Student: The target is the ATP-dependent Clp protease adapter protein ClpS from Prevotellaceae.

Target sequence: MAQGQTAVKERQDLEIKKPKRYQVLLHNDDVTPMEFVVDILYTCFFKAAEESNAIMLKAHREGKASVGIYSYDVAKSKVEKARRKIDKAKYPLEFTIEPV

Starting nanobody: EVQLVESGGGLVQPGGSLRLSCAASGGTLSDYTLGWFRQAPGKEREFVAAIKWSDGSTAYADSVKGRFTISADNSKNTAYLQMNSLKPEDTAVYYCAKAGSFQPLDWGQGTLVTVSS

Modelled complex:
Amino acid sequence: MAQGQTAVKERQDLEIKKPKRYQVLLHNDDVTPMEFVVDILYTCFFKAAEESNAIMLKAHREGKASVGIYSYDVAKSKVEKARRKIDKAKYPLEFTIEPV
Amino acid sequence: EVQLVESGGGLVQPGGSLRLSCAASGGTLSDYTLGWFRQAPGKEREFVAAIKWSDGSTAYADSVKGRFTISADNSKNTAYLQMNSLKPEDTAVYYCAKAGSFQPLDWGQGTLVTVSS
Repeated sequence: MAQGQTAVKERQDLEIKKPKRYQVLLHNDDVTPMEFVVDILYTCFFKAAEESNAIMLKAHREGKASVGIYSYDVAKSKVEKARRKIDKAKYPLEFTIEPV
Repeated sequence: EVQLVESGGGLVQPGGSLRLSCAASGGTLSDYTLGWFRQAPGKEREFVAAIKWSDGSTAYADSVKGRFTISADNSKNTAYLQMNSLKPEDTAVYYCAKAGSFQPLDWGQGTLVTVSS
């Protein structure tokens, strides 16, 4: 009796994703210049100039680099700010959010 | 050291066409991605199109897809931007530059395109 009700409730709970920590990934592309990437990392992700350069170089060398780890809402807010700047400049630069 | 000179700008009516050239000197373009960028008065510089010289792959800003075509001519060490179906919002100074995967830009001097009736 109680196991059956608990199992139904647990199935419903399993469909609701629990909050997790998320990383923001910067992806390399063939077009976007260094100066723009560094500006985005500084103004949107508040990375100091030296860390911004390191993240950008890692993404260039390895295809992608972690920018930081955040709650989902913070990651989404930062990526949306970056996307508004990217859309204005028309670059194909991409940031993604994935669970850690 | 490669130097880039843009040319081909001018006044054109809406719906018209124009071809821009980006000629290189002091080296070859064979190892570069070459990009076109533009800046309208009071606006930020924006990406227009790029070509990776080594394999000919191209990229375009969404606002110009289907209207602009970037190409390259190795024999003349020159890249071209064919601009068709021009609109007033295409009015800007156009720049070519060595572009690349997160590399520093090295701008040319620019060529003015004005689209006006």

However plausible, all structures and binding effects here are computed, not measured.

Does p.Ala59Pro/p.Ser101Ala, numbered sequentially along the chain, reduce the binder's affinity?

Tutor: Yes, predicted affinity decreases, so the starting nanobody remains our reference. Binder Ala59 in CDR2 only grazes target Val31, while Ser101 in CDR3 hydrogen-bonds to the backbone of target Asp29. The variant has no reliable pose. Losing the hydroxyl may matter, but the mutations' effects cannot be separated.

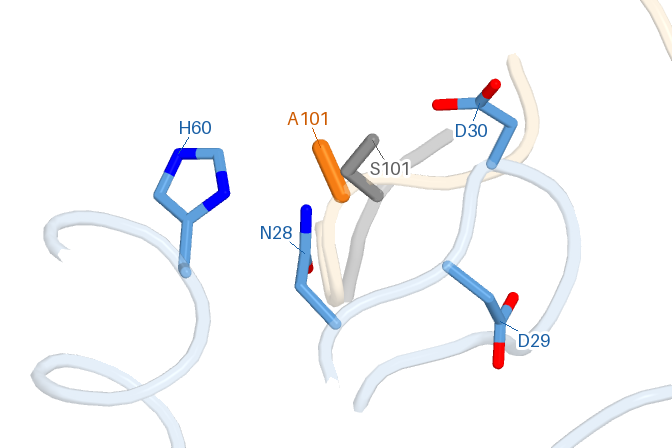
Mutation p.Ser101Ala near target Asp29 and Asp30, with the old side chain gray, the new one orange and target residues blue. Each close-up shows one of several predicted models, with close polar atoms joined by dashes; the text follows the consensus of the predictions, so the two can differ.

Student: What is the net effect on binding of p.Ser101His?

Tutor: A predicted net loss. Histidine may be too bulky to reproduce serine's bond to target Asp29, though no dependable pose shows this.

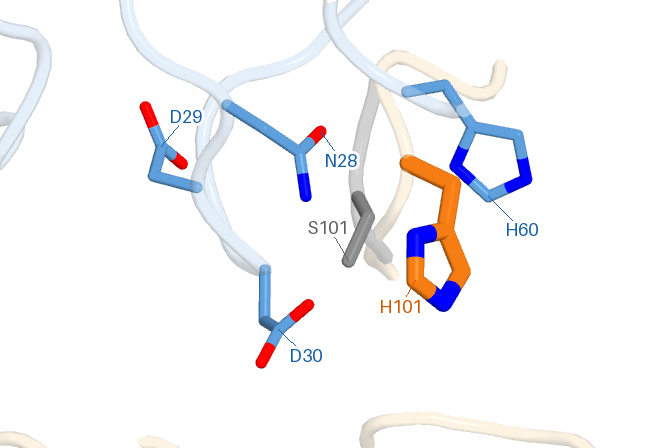
Mutation p.Ser101His near target Asp29 and His60.

Student: Is p.Lys52Arg better, worse or the same as the reference?

Tutor: Worse, in the prediction. Binder Lys52 in CDR2 forms a salt bridge with target Asp30. Arginine keeps the charge, yet its placement is uncertain, suggesting that shape matters too.

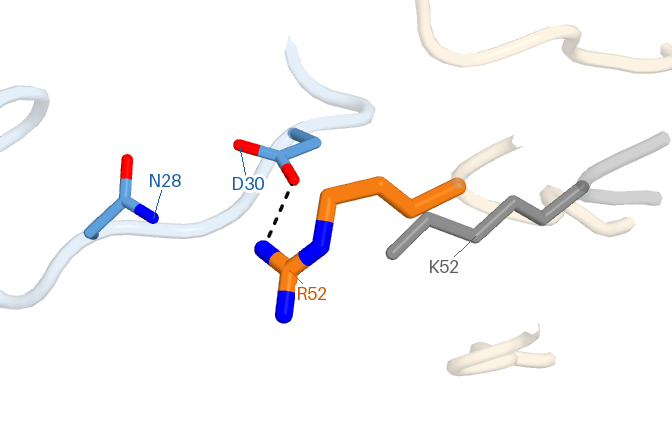
Mutation p.Lys52Arg near target Asn28 and Asp30.

Student: Can you tell me whether p.Ala99Lys/p.Leu105Arg damages the interface?

Tutor: Yes, binding is expected to suffer. In the binder's CDR3, Ala99 brushes target Val31, and Leu105 rests against target Pro33 while its backbone bonds to target Glu35. Long, charged side chains may suit that valine and proline poorly, but the new contacts are unresolved.

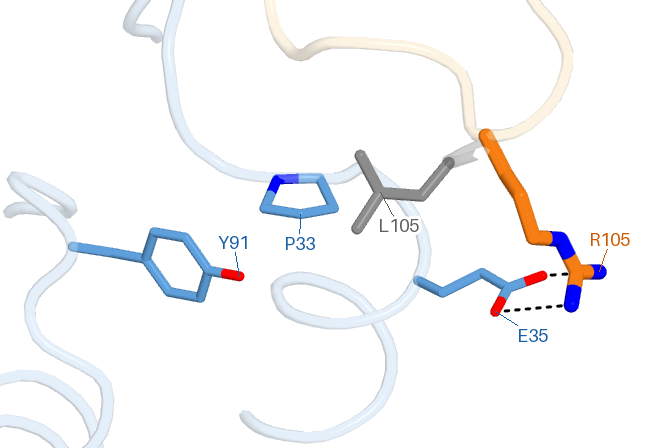
Mutation p.Leu105Arg near target Pro33, Glu35 and Tyr91.

Student: Does p.Gly100Val/p.Phe102Tyr reduce affinity?

Tutor: Yes, modelled affinity falls. Binder Gly100 skims the target loop from Asp30 to Pro33. Binder Phe102 nestles among target Leu26, Asn28, Thr32, Val37, Met56 and Leu93, pairing backbones with Thr32. A hydroxyl may be unwelcome in that largely nonpolar pocket, or valine may crowd the loop. No clear pose settles it.

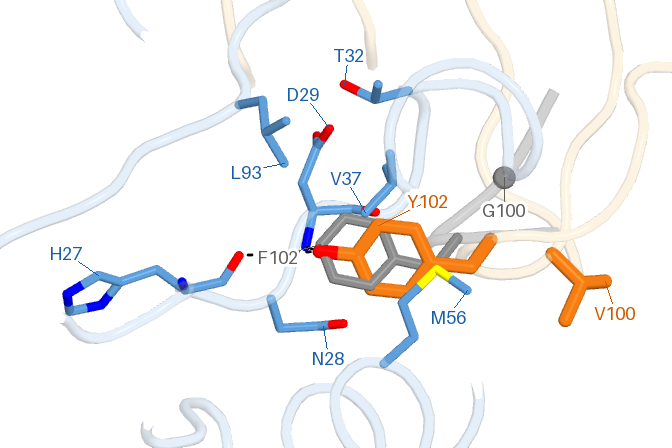
Mutations p.Gly100Val/p.Phe102Tyr near target Thr32, Val37 and Met56.

Student: What is the net effect of p.Pro104Tyr?

Tutor: A net loss in computed binding. Binder Pro104 lies against target Met34, whereas tyrosine cannot be placed reliably. Its large ring may fit poorly there.

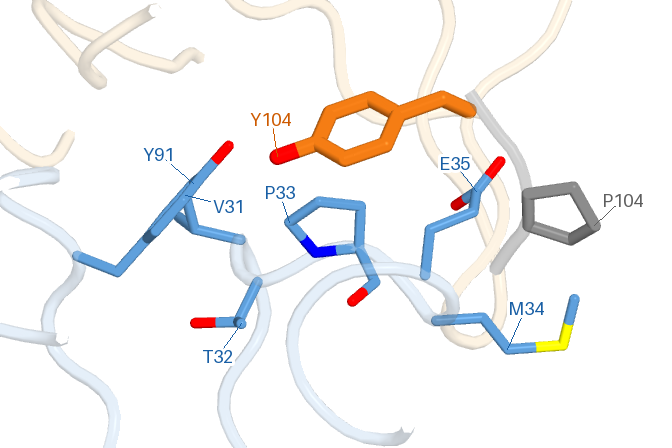
Mutation p.Pro104Tyr, overlaid on the reference pose, near target Pro33 and Met34.

Student: Is p.Ser101Asn/p.Phe102Tyr better, worse or the same?

Tutor: Worse, by prediction. Both the serine bonded to target Asp29 and the pocket-filling phenylalanine change, and no convincing pose results. Binder Tyr102 again comes with a partner mutation, so it cannot take the blame alone.

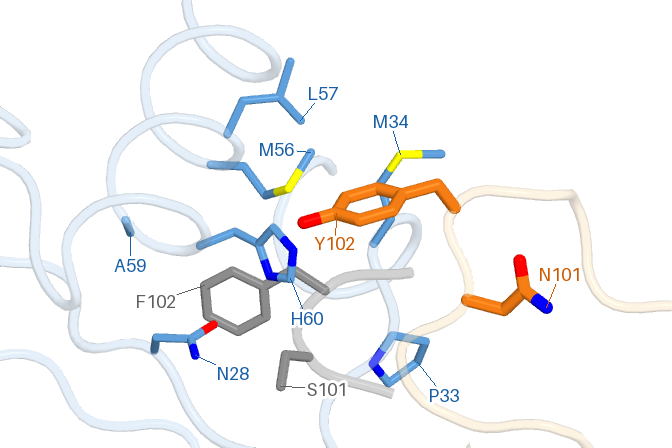
Mutations p.Ser101Asn/p.Phe102Tyr, overlaid on the reference pose, near target Asn28, Met56 and His60.

Student: Would p.Leu105Ile damage the interface?

Tutor: No, it is predicted to benefit binding, and this design becomes the reference. Binder Ile105 still leans on target Pro33. Leucine's backbone hydrogen bond to target Glu35 disappears, but binder Trp107 now bonds to that glutamate. Branching nearer the backbone may adjust how this stretch sits.

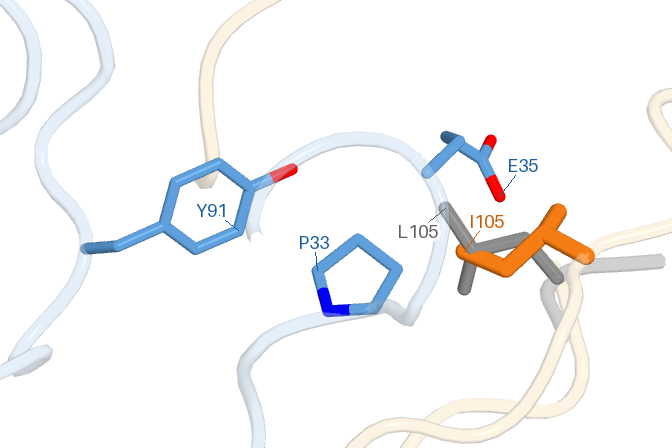
Mutation p.Leu105Ile near target Pro33 and Glu35.

Student: Does p.Gly100Tyr reduce affinity?

Tutor: Yes, predicted affinity drops sharply. Binder Gly100 lightly touches target Asp30, Val31 and Thr32, and the variant has no trustworthy pose. This arrangement may leave no room for a ring.

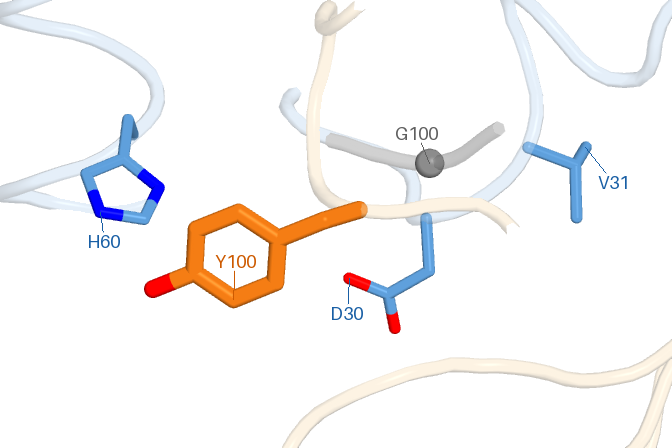
Mutation p.Gly100Tyr near target Asp30, Val31 and His60.

Student: What is the net effect of p.Phe102Trp?

Tutor: A large predicted loss. Phenylalanine fits against target Val37, Met56 and Leu93, while tryptophan's position is undetermined. It may simply be too big for the pocket.

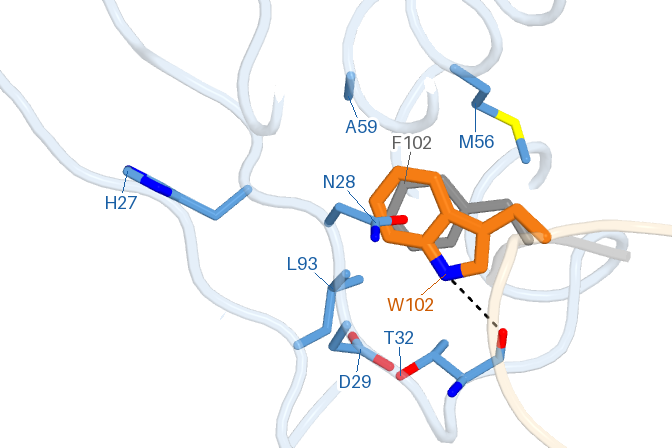
Mutation p.Phe102Trp near target Thr32, Met56 and Leu93.

Student: Is p.Ser101Leu better, worse or the same as the reference?

Tutor: Far worse, as modelled. Leucine's side chain cannot replace serine's hydrogen bond to target Asp29, and no credible pose reveals any compensation.

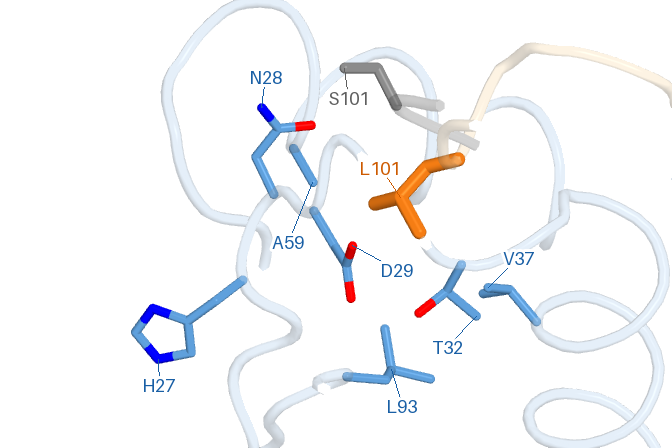
Mutation p.Ser101Leu near target Asn28, Asp29 and Thr32.

Student: Can you say whether p.Gly100Ala damages the interface?

Tutor: Yes, predicted binding suffers greatly. Glycine makes only glancing contact with target Asp30 to Thr32, yet adding a methyl leaves the complex uncertain. This pose may need glycine's small size or backbone freedom.

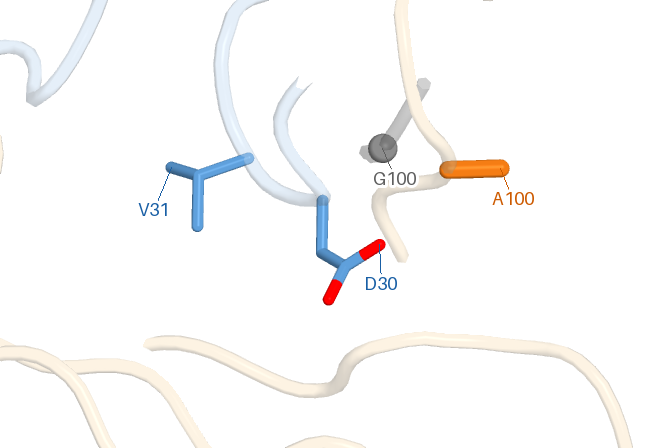
Mutation p.Gly100Ala near target Asp30 and Val31.

Student: Does p.Ser101Leu/p.Pro104Ile reduce affinity?

Tutor: No, computed affinity increases, and both mutations join Ile105 in the reference. The binder shifts. Its Leu101 gives up serine's bond to target Asp29, packs against target Leu57 and His60, and bonds through its backbone to target Asp30. Its Ile104 meets target Val31, whereas proline met Met34.

Elsewhere, binder Thr33 gains packing and a hydrogen bond with target Asp30, and binder Glu46 gains a salt bridge with target Lys90. Framework contacts are also lost: Phe37 with target Tyr91, and Glu46 and Phe47 with target Ala89. Since Leu101 fares badly without Ile104, replacing proline may let the loop rearrange to accommodate it. Ile104 is not tried alone.

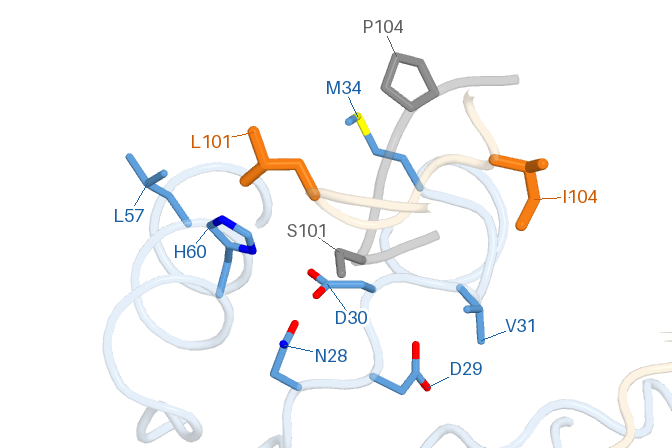
Mutations p.Ser101Leu/p.Pro104Ile near target Asp30, Val31, Leu57 and His60.

Student: What is the net effect of p.Leu101Val/p.Phe102His?

Tutor: A large loss in expected binding. In the reference, Phe102 contacts target Asn28, Asp30, Thr32, Met34, Val37 and Met56, pairing backbones with Asp30 and Met34. The variant cannot be positioned reliably. Histidine may be too polar there, and valine may fall short of target Leu57 and His60.

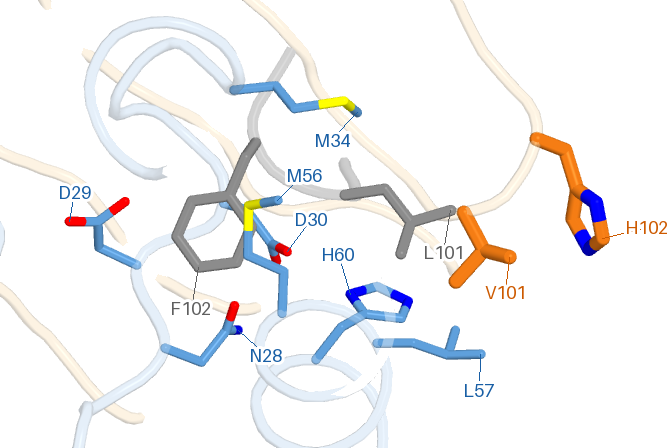
Mutations p.Leu101Val/p.Phe102His, overlaid on the reference pose, near target Met34, Met56 and Leu57.

Student: Is p.Gly100Tyr better, worse or the same as the current reference?

Tutor: Far better, by prediction, and it is carried forward. Where glycine only brushes target Asp30, binder Tyr100 packs against target His60 and hydrogen-bonds to it. The same mutation is very unfavorable before the shift, so the new pose probably gives the ring room and a partner.

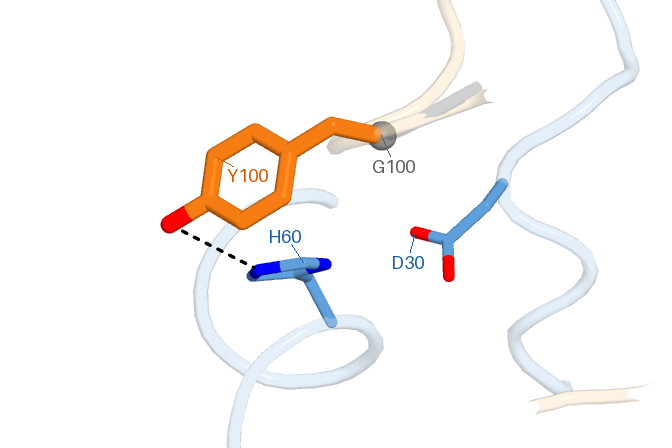
Mutation p.Gly100Tyr near target Asp30 and His60.

Student: Would p.Tyr100Leu damage the interface?

Tutor: Yes, modelled binding suffers, so tyrosine stays. Leucine still touches target His60 but loses the hydrogen bond, suggesting that tyrosine's hydroxyl, and perhaps its flat ring, adds something beyond bulk.

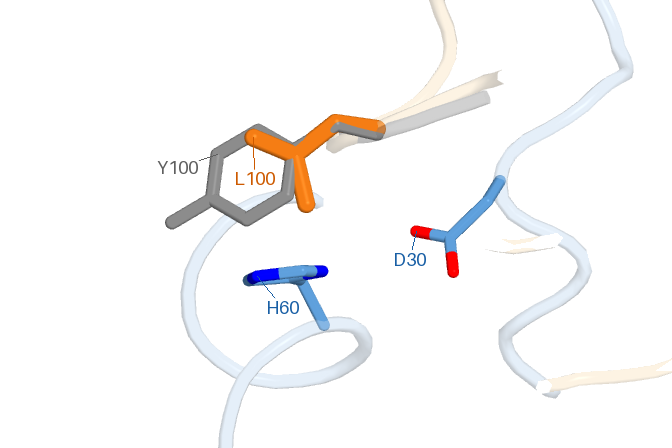
Mutation p.Tyr100Leu near target Asp30 and His60.

Student: Does p.Phe102His alone reduce affinity?

Tutor: Yes, predicted affinity falls steeply. Histidine keeps the backbone pairing and most packing, losing target Asn28 but adding a hydrogen bond to the backbone of target Thr32. Its binder neighbors lose contacts, however: Tyr100's hydrogen bond to target His60, Gln103's backbone bond with target Asp30, and Ile104's packing against target Val31. A smaller, polar ring seems to anchor the whole loop less well.

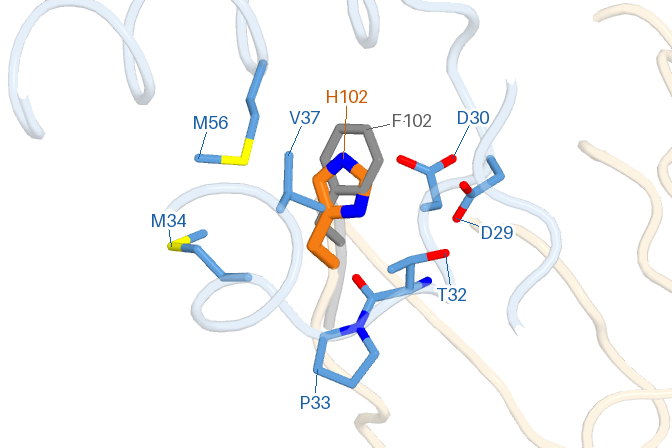
Mutation p.Phe102His near target Thr32, Met34, Val37 and Met56.

Student: Which design is best overall?

Tutor: The one carrying p.Gly100Tyr/p.Ser101Leu/p.Pro104Ile/p.Leu105Ile. It is predicted to bind far better than the start, with a confidently modelled interface.

Its sequence: EVQLVESGGGLVQPGGSLRLSCAASGGTLSDYTLGWFRQAPGKEREFVAAIKWSDGSTAYADSVKGRFTISADNSKNTAYLQMNSLKPEDTAVYYCAKAYLFQIIDWGQGTLVTVSS

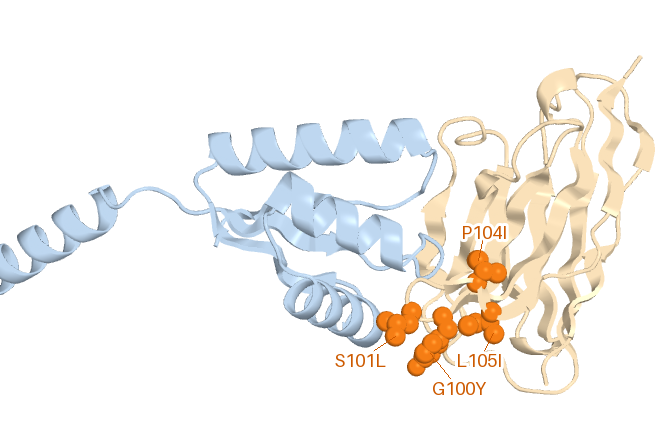
The final complex, with the target pale blue, the binder pale orange and side chains that differ from the start as orange spheres.

Student: What does this target want from a binder?

Tutor: The predictions favor a CDR3 anchored by Phe102 among target Met34, Val37 and Met56, with the backbone of binder residues 101 to 103 bonded to target Asp30. Around that anchor they favor a hydrogen-bonding aromatic, Tyr100, against target His60, and nonpolar Leu101 and Ile104, introduced together, against target Leu57 and Val31 respectively. Binder Ile105 helps in the earlier pose and is retained. Binder Thr33 and Glu46 add polar contacts with target Asp30 and Lys90.

They disfavor histidine or tryptophan at binder position 102 and leucine in place of Tyr100. In the earlier pose, they also disfavor Arg52, Tyr104 and the lone replacements tried for Gly100 and Ser101. Such limits can depend on the pose, so a rejected mutation deserves another look once the binder shifts.